The target is a colicin D immunity protein domain-containing protein, possibly represented here by a single domain. The site is a helical surface of aromatic and acidic residues, together with the adjoining loop.

Target sequence: MSIDLINLAKSAAKKEITADDFETKFFEGWRLEGESGVLAKDSKNIADCLYVIFDLAERYTSHPDRESYELDERALRAELEKALKNHGFL

The binder is a nanobody, with starting sequence: EVQLVESGGGVVQPGGSLRLSCAASGFTVSDYIMYWYRQAAGIERELIASILRLGSIYYVDSVKGRFTISRDNSENTMYLQMNSLRAEDTGLYYCARKNGPGIPPTEPRKYWGQGTLVTVSS

Numbering is sequential along each chain, not by an antibody scheme. All structures are predicted, and every outcome comes from scoring their interfaces rather than from measurement.

The starting design is the first reference. In its CDR2, Leu52 rests on target Glu58, Arg53 forms a salt bridge with that glutamate, Leu54 lies against target Tyr51 and Phe54, and Ser56 hydrogen-bonds to target Asp55. Binder framework residues Tyr37 and Leu47 meet target Glu67, while Arg109 in CDR3 reaches target His63 and Asp65.

The first variant changes binder leucine 52 to tyrosine and leucine 54 to phenylalanine, and it scores below the reference. Both edits put rings where CDR2 has aliphatic side chains against the target's helical surface. The prediction cannot place this variant reliably, so there are no new contacts to explain the drop, and neither edit can be blamed alone. The reference stays.

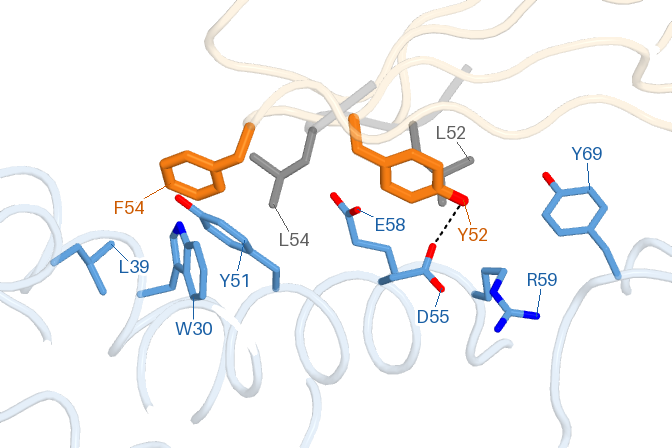
Leucine 52 to tyrosine and leucine 54 to phenylalanine, with old side chains gray, new ones orange and target residues, including Trp30, Tyr51, Asp55 and Glu58, blue. In every panel, a dashed line is a polar contact in that particular model; a bond that most other predictions lack is treated as absent in the text.

Changing isoleucine 33 to alanine in CDR1 and proline 105 to serine in CDR3 gives a variant that scores above the reference. Ala33 touches target Glu58 as the isoleucine does, with less bulk, and binder position 105 has no stable partner before or after. Extra room or a more flexible CDR3 might help, but the contacts do not explain the gain. Both edits carry forward.

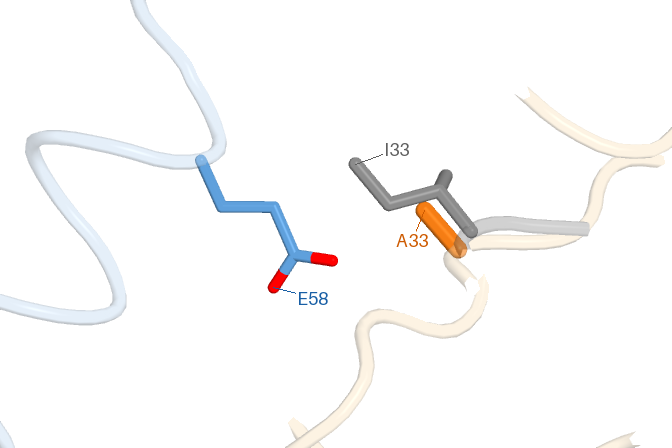
Isoleucine 33 to alanine, beside target Glu58.

On this background, leucine 54 to phenylalanine alone scores above the reference. The CDR2 ring keeps the leucine's contacts with target Tyr51 and Phe54 and adds Trp30 and Asp55, while its backbone hydrogen-bonds to that aspartate. A broad, flat side chain plausibly fills this aromatic patch better. The pose also shifts: binder Leu52 moves from target Glu58 to Asp55 and Arg59, and binder Arg53 leaves target Phe27 and gains a backbone hydrogen bond to Asp55. This variant becomes the reference.

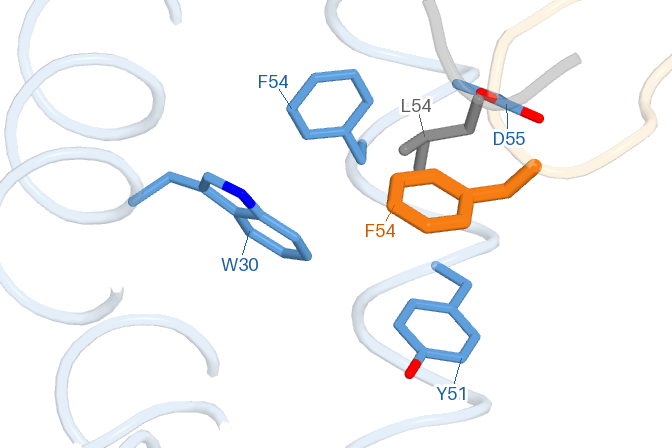
Leucine 54 to phenylalanine, among target Trp30, Tyr51, Phe54 and Asp55.

Leucine 52 to tyrosine, paired with proline 108 to glutamine in CDR3, scores far above the reference. Tyr52 covers target Glu58 as well as Asp55 and Arg59, perhaps because its ring can lie along their side chains while its hydroxyl tolerates the polar surroundings. Gln108 only grazes target Glu58 and Tyr60. Elsewhere, binder Tyr58 gains a hydrogen bond to the backbone of target Ser68. Binder Lys110 gains a salt bridge with target Glu67 and a hydrogen bond to target Tyr69, which loses its bond to binder Tyr35.

Both edits are kept, and their contributions cannot be separated. The same Tyr52 and Phe54 pair scores poorly in the first variant, which suggests that its value depends on what occupies binder positions 33, 105 or 108.

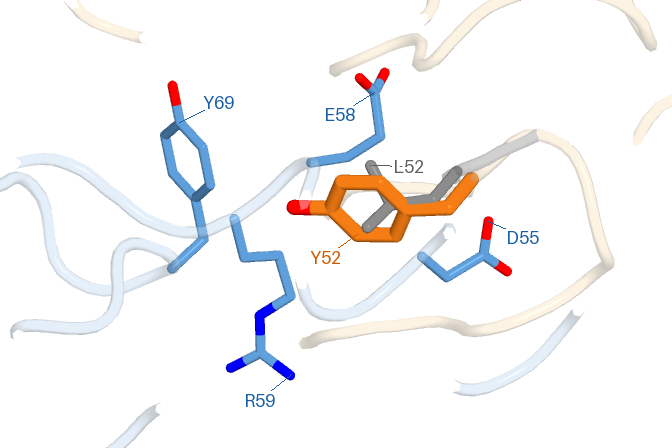
Leucine 52 to tyrosine, with target Asp55, Glu58, Arg59 and Tyr69.

With threonine 106 to serine in CDR3, the score is level with the reference. The threonine brushes target Ser62 and His63, and the serine brushes only His63. The missing methyl group seems to matter little at this edge of the interface. The edit is not kept.

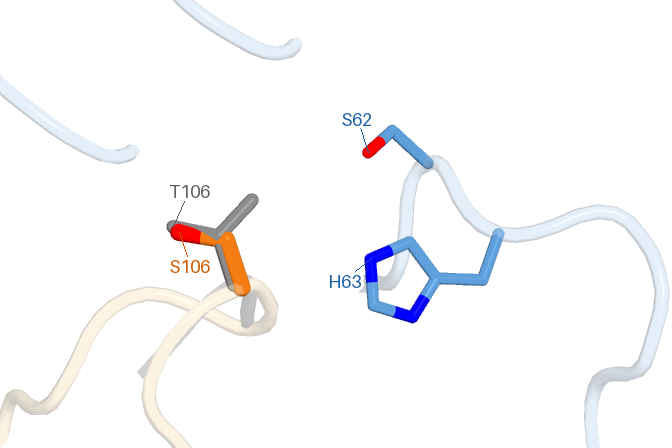
Threonine 106 to serine, near target Ser62 and His63.

The next variant combines phenylalanine 54 to tyrosine with serine 105 to valine and scores about the same as the reference. Binder Tyr54 retains all the phenylalanine's contacts, so the patch appears to accept either ring. Binder Ser105, which in the reference touches target Thr61 and hydrogen-bonds with Glu23 and Ser62, gives way to a valine resting on target His63. Binder Lys98 and Gly102 lose a salt bridge and a backbone hydrogen bond, respectively, to target Glu58, while binder Pro101 picks up target Phe27. New packing may offset the lost polar contacts. Neither edit carries forward.

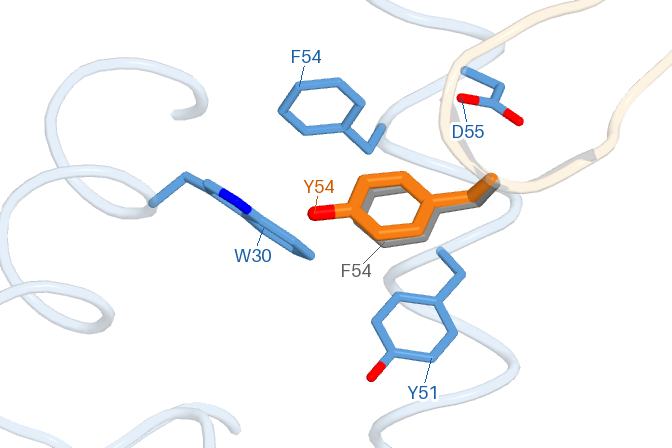
Phenylalanine 54 to tyrosine, among target Trp30, Tyr51, Phe54 and Asp55.

Arginine 109 to tyrosine, in CDR3, puts the variant far below the reference. Although the arginine reaches the target in the starting design, it has no lasting contact in the current reference, and neither does the tyrosine. The contacts therefore leave the drop unexplained. Losing a positive charge near an acidic surface, or altering the shape of the loop, could be responsible. Arg109 stays.

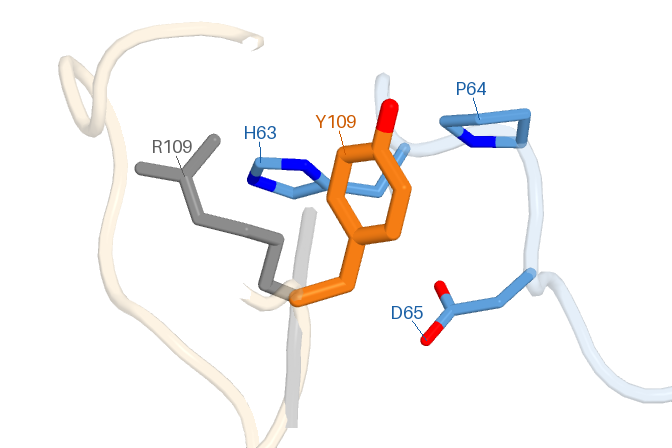
Arginine 109 to tyrosine, with the old binder laid onto the new pose near target His63, Pro64 and Asp65.

Two CDR2 edits, phenylalanine 54 to isoleucine and tyrosine 58 to leucine, together score far below the reference. They remove the ring in the target's aromatic patch and the ring lying on target Ser68 and Tyr69, along with the hydroxyl that bonds to the Ser68 backbone. No dependable pose emerges. Branched aliphatic side chains may be poor substitutes for these flat surfaces, but the variant does not show which loss matters more. Both edits are dropped.

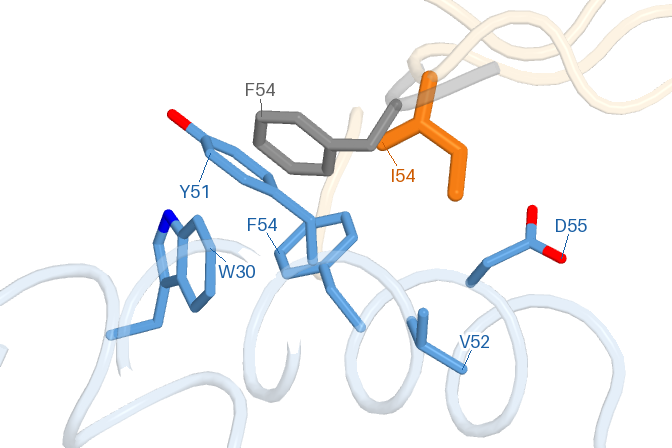
Phenylalanine 54 to isoleucine, with target Trp30, Tyr51, Val52, Phe54 and Asp55.

A variant with tyrosine 35 to leucine in CDR1 and glycine 55 to tyrosine in CDR2 scores below the reference. Leu35 still lies against target Tyr69. Binder Gly55, however, makes a backbone hydrogen bond to target Asp55, which its replacement only skims. Binder Arg53 loses its backbone bond to Asp55 too, and the Lys98 salt bridge and Gly102 bond to target Glu58 disappear. A bulky residue in place of glycine may distort the CDR2 turn, though neither edit is tested alone. The reference is unchanged.

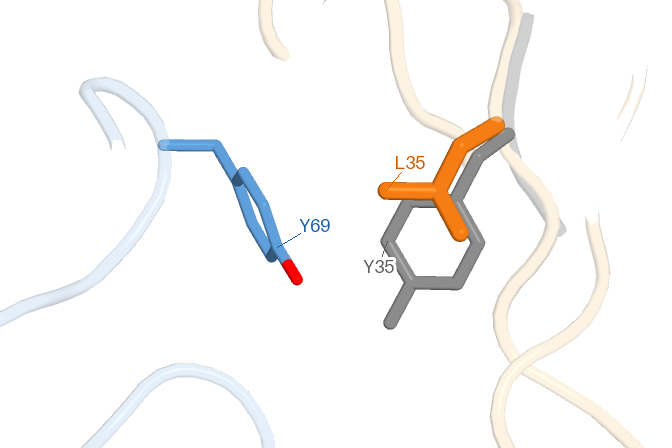
Tyrosine 35 to leucine, beside target Tyr69.

Tyrosine 52 to lysine with glutamine 108 to isoleucine scores far below the reference. The binder adopts a different pose, in which Lys52 keeps target Glu58 but leaves Asp55 and Arg59 for Tyr69 and a salt bridge with Glu70. Binder Ile108 lacks even the glutamine's light touch on the target. Neither edit is retained.

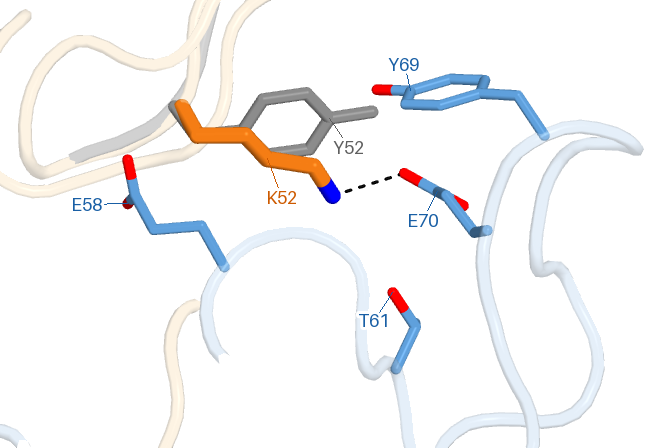
Tyrosine 52 to lysine, with the old binder laid onto the new pose and target Glu58, Thr61, Tyr69 and Glu70 drawn.

By itself, tyrosine 52 to lysine also scores far below the reference. The pose again changes and the lysine again pairs with target Glu70, so this edit is enough to cause a large drop without any change at binder position 108. A positive charge looks attractive on an acidic target, yet the new salt bridge apparently cannot replace a ring spread across target Asp55, Glu58 and Arg59. Tyr52 stays.

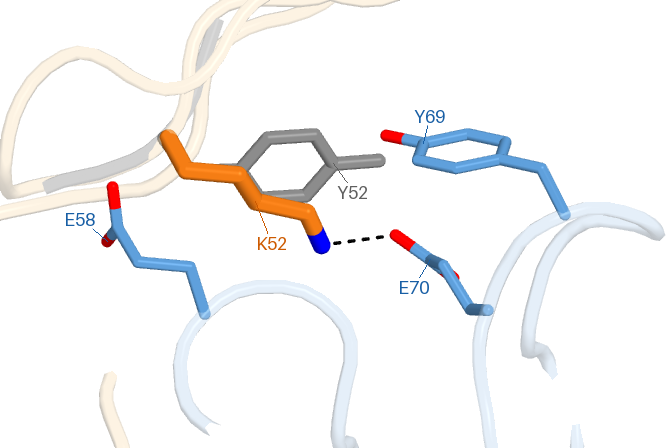
Tyrosine 52 to lysine, with the old binder overlaid on the new pose beside target Glu58, Tyr69 and Glu70.

Changing isoleucine 103 to leucine in CDR3 leaves the score essentially unchanged. The isoleucine makes glancing contact with target Glu23, Phe27 and Glu58, and the leucine with Glu23 and Phe27. Such a loose fit probably cannot distinguish the two branching patterns. The reference keeps isoleucine.

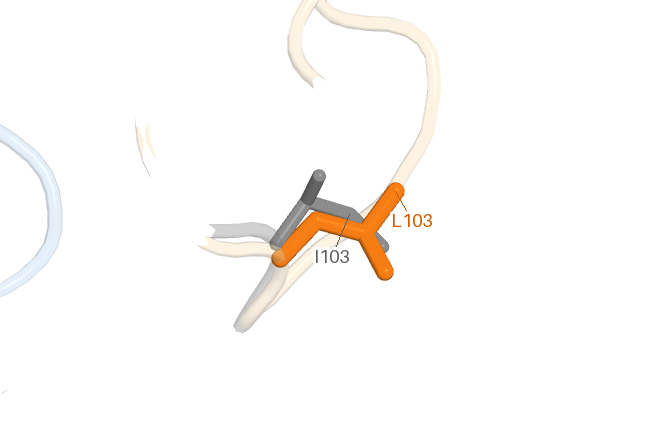
Isoleucine 103 to leucine, with no target residue close enough to be drawn.

Arginine 53 to tyrosine and serine 56 to lysine, both in CDR2, score far below the reference as a pair. In the reference, Arg53 leans on target Phe54 and bonds through its backbone to target Asp55, while Ser56 holds that aspartate with both backbone and hydroxyl. The variant's placement is too uncertain to read contacts from. Replacing the small hydroxyl side chain with a long lysine could disrupt this grip, and losing the arginine could matter as well. Both edits are discarded.

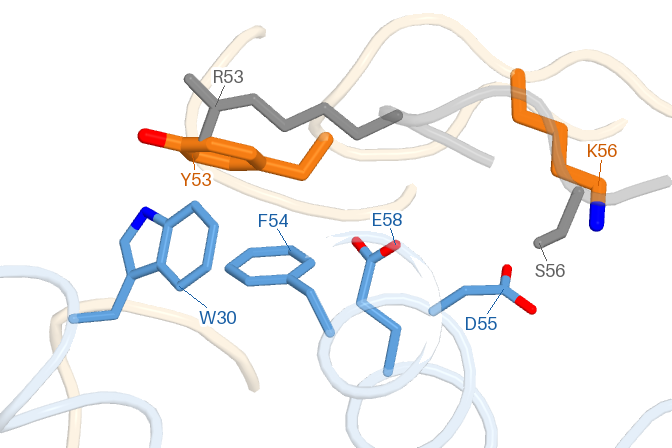
Arginine 53 to tyrosine and serine 56 to lysine, with target Trp30, Phe54, Asp55 and Glu58.

Tyrosine 58 to phenylalanine in CDR2, with glycine 102 to serine in CDR3, scores on a par with the reference. Binder Phe58 cannot hydrogen-bond to the backbone of target Ser68 but still sits against Ser68 and Tyr69, suggesting that the hydroxyl is dispensable. Binder Ser102 loses the glycine's backbone bond to target Glu58, and binder Ser105 its bond to target Glu23. In possible compensation, binder Ala33 and Pro101 gain contact with target Glu58 and Phe27, respectively. The reference stands.

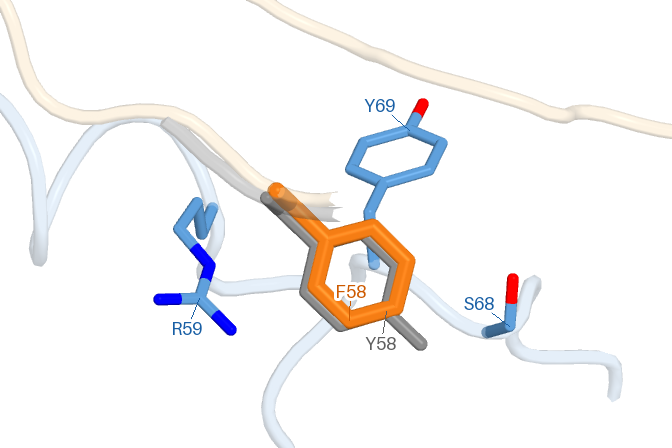
Tyrosine 58 to phenylalanine, near target Arg59, Ser68 and Tyr69.

Reverting binder phenylalanine 54 to leucine sends the score far below the reference. Without the ring against target Trp30, Tyr51, Phe54 and Asp55, the prediction finds no convincing pose. Leucine does support a pose in the starting design, so the edited binder seems to depend more heavily on the ring. In both direct comparisons phenylalanine scores above leucine, and it is retained.

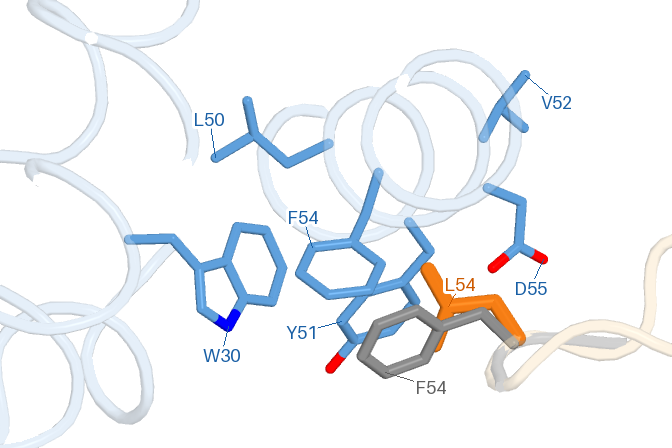
Phenylalanine 54 to leucine, with the variant laid onto the earlier design's pose among target residues including Trp30, Tyr51, Phe54 and Asp55.

Tyrosine 35 to proline, in CDR1, scores far below the reference. The proline loses the contact with target Tyr69, which binder Tyr52 now touches. Binder Tyr58 comes away from target Ser68, and binder Lys98 loses its salt bridge with target Glu58. Leucine at position 35 can still reach Tyr69, whereas proline is shorter and lacks a backbone amide hydrogen, so it may also disturb the local fold. The edit is not kept.

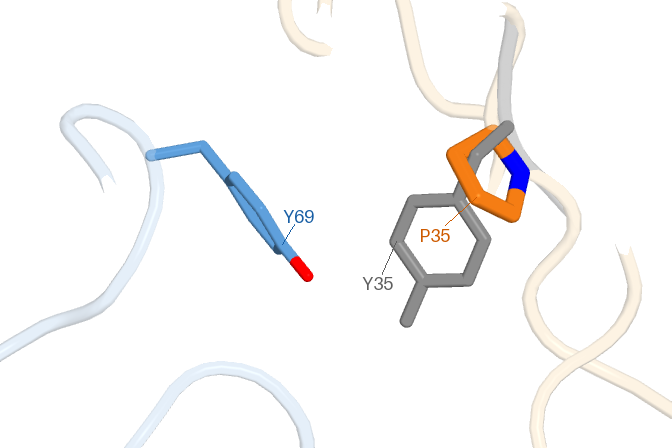
Tyrosine 35 to proline, beside target Tyr69.

The best design overall is the standing reference, which carries isoleucine 33 to alanine, leucine 52 to tyrosine, leucine 54 to phenylalanine, proline 105 to serine and proline 108 to glutamine. It scores far above the start, and its interface is predicted with moderate confidence.

Final sequence: EVQLVESGGGVVQPGGSLRLSCAASGFTVSDYAMYWYRQAAGIERELIASIYRFGSIYYVDSVKGRFTISRDNSENTMYLQMNSLRAEDTGLYYCARKNGPGIPSTEQRKYWGQGTLVTVSS

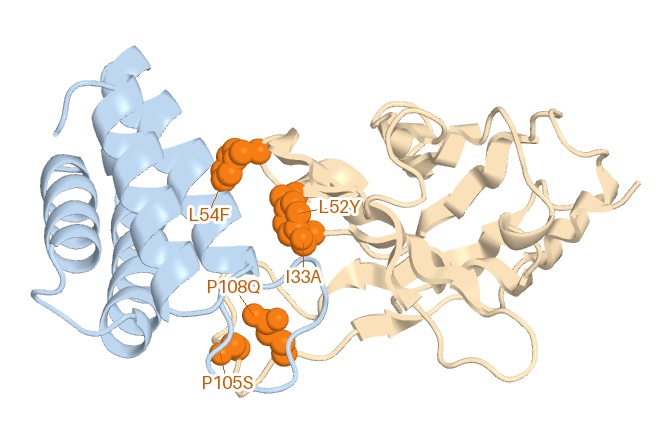
The whole final complex, with the target pale blue, the binder pale orange and side chains that differ from the start as orange spheres.

For this target, the predictions favor an interface centred on CDR2. Binder position 54 needs an aromatic ring, phenylalanine or apparently tyrosine, against target Trp30, Tyr51 and Phe54. Tyrosine suits binder position 52, across target Asp55, Glu58 and Arg59, at least alongside binder Ala33, Ser105 and Gln108. Binder residues 53 to 56 hold target Asp55 through backbone hydrogen bonds, and Arg53, Gly55 and Ser56 are best preserved, although each is changed only in a paired edit.

At the target's loop, the predictions favor rings at binder positions 35 and 58 against target Tyr69, with binder Tyr37 and Lys110 engaging target Glu67. Binder Lys98 adds a salt bridge to target Glu58, while conservative edits at binder positions 103 and 106 make little difference. For predicted binding strength, the things to avoid in the binder are leucine and probably other aliphatic residues at 54, lysine at 52, proline at 35 and tyrosine in place of Arg109.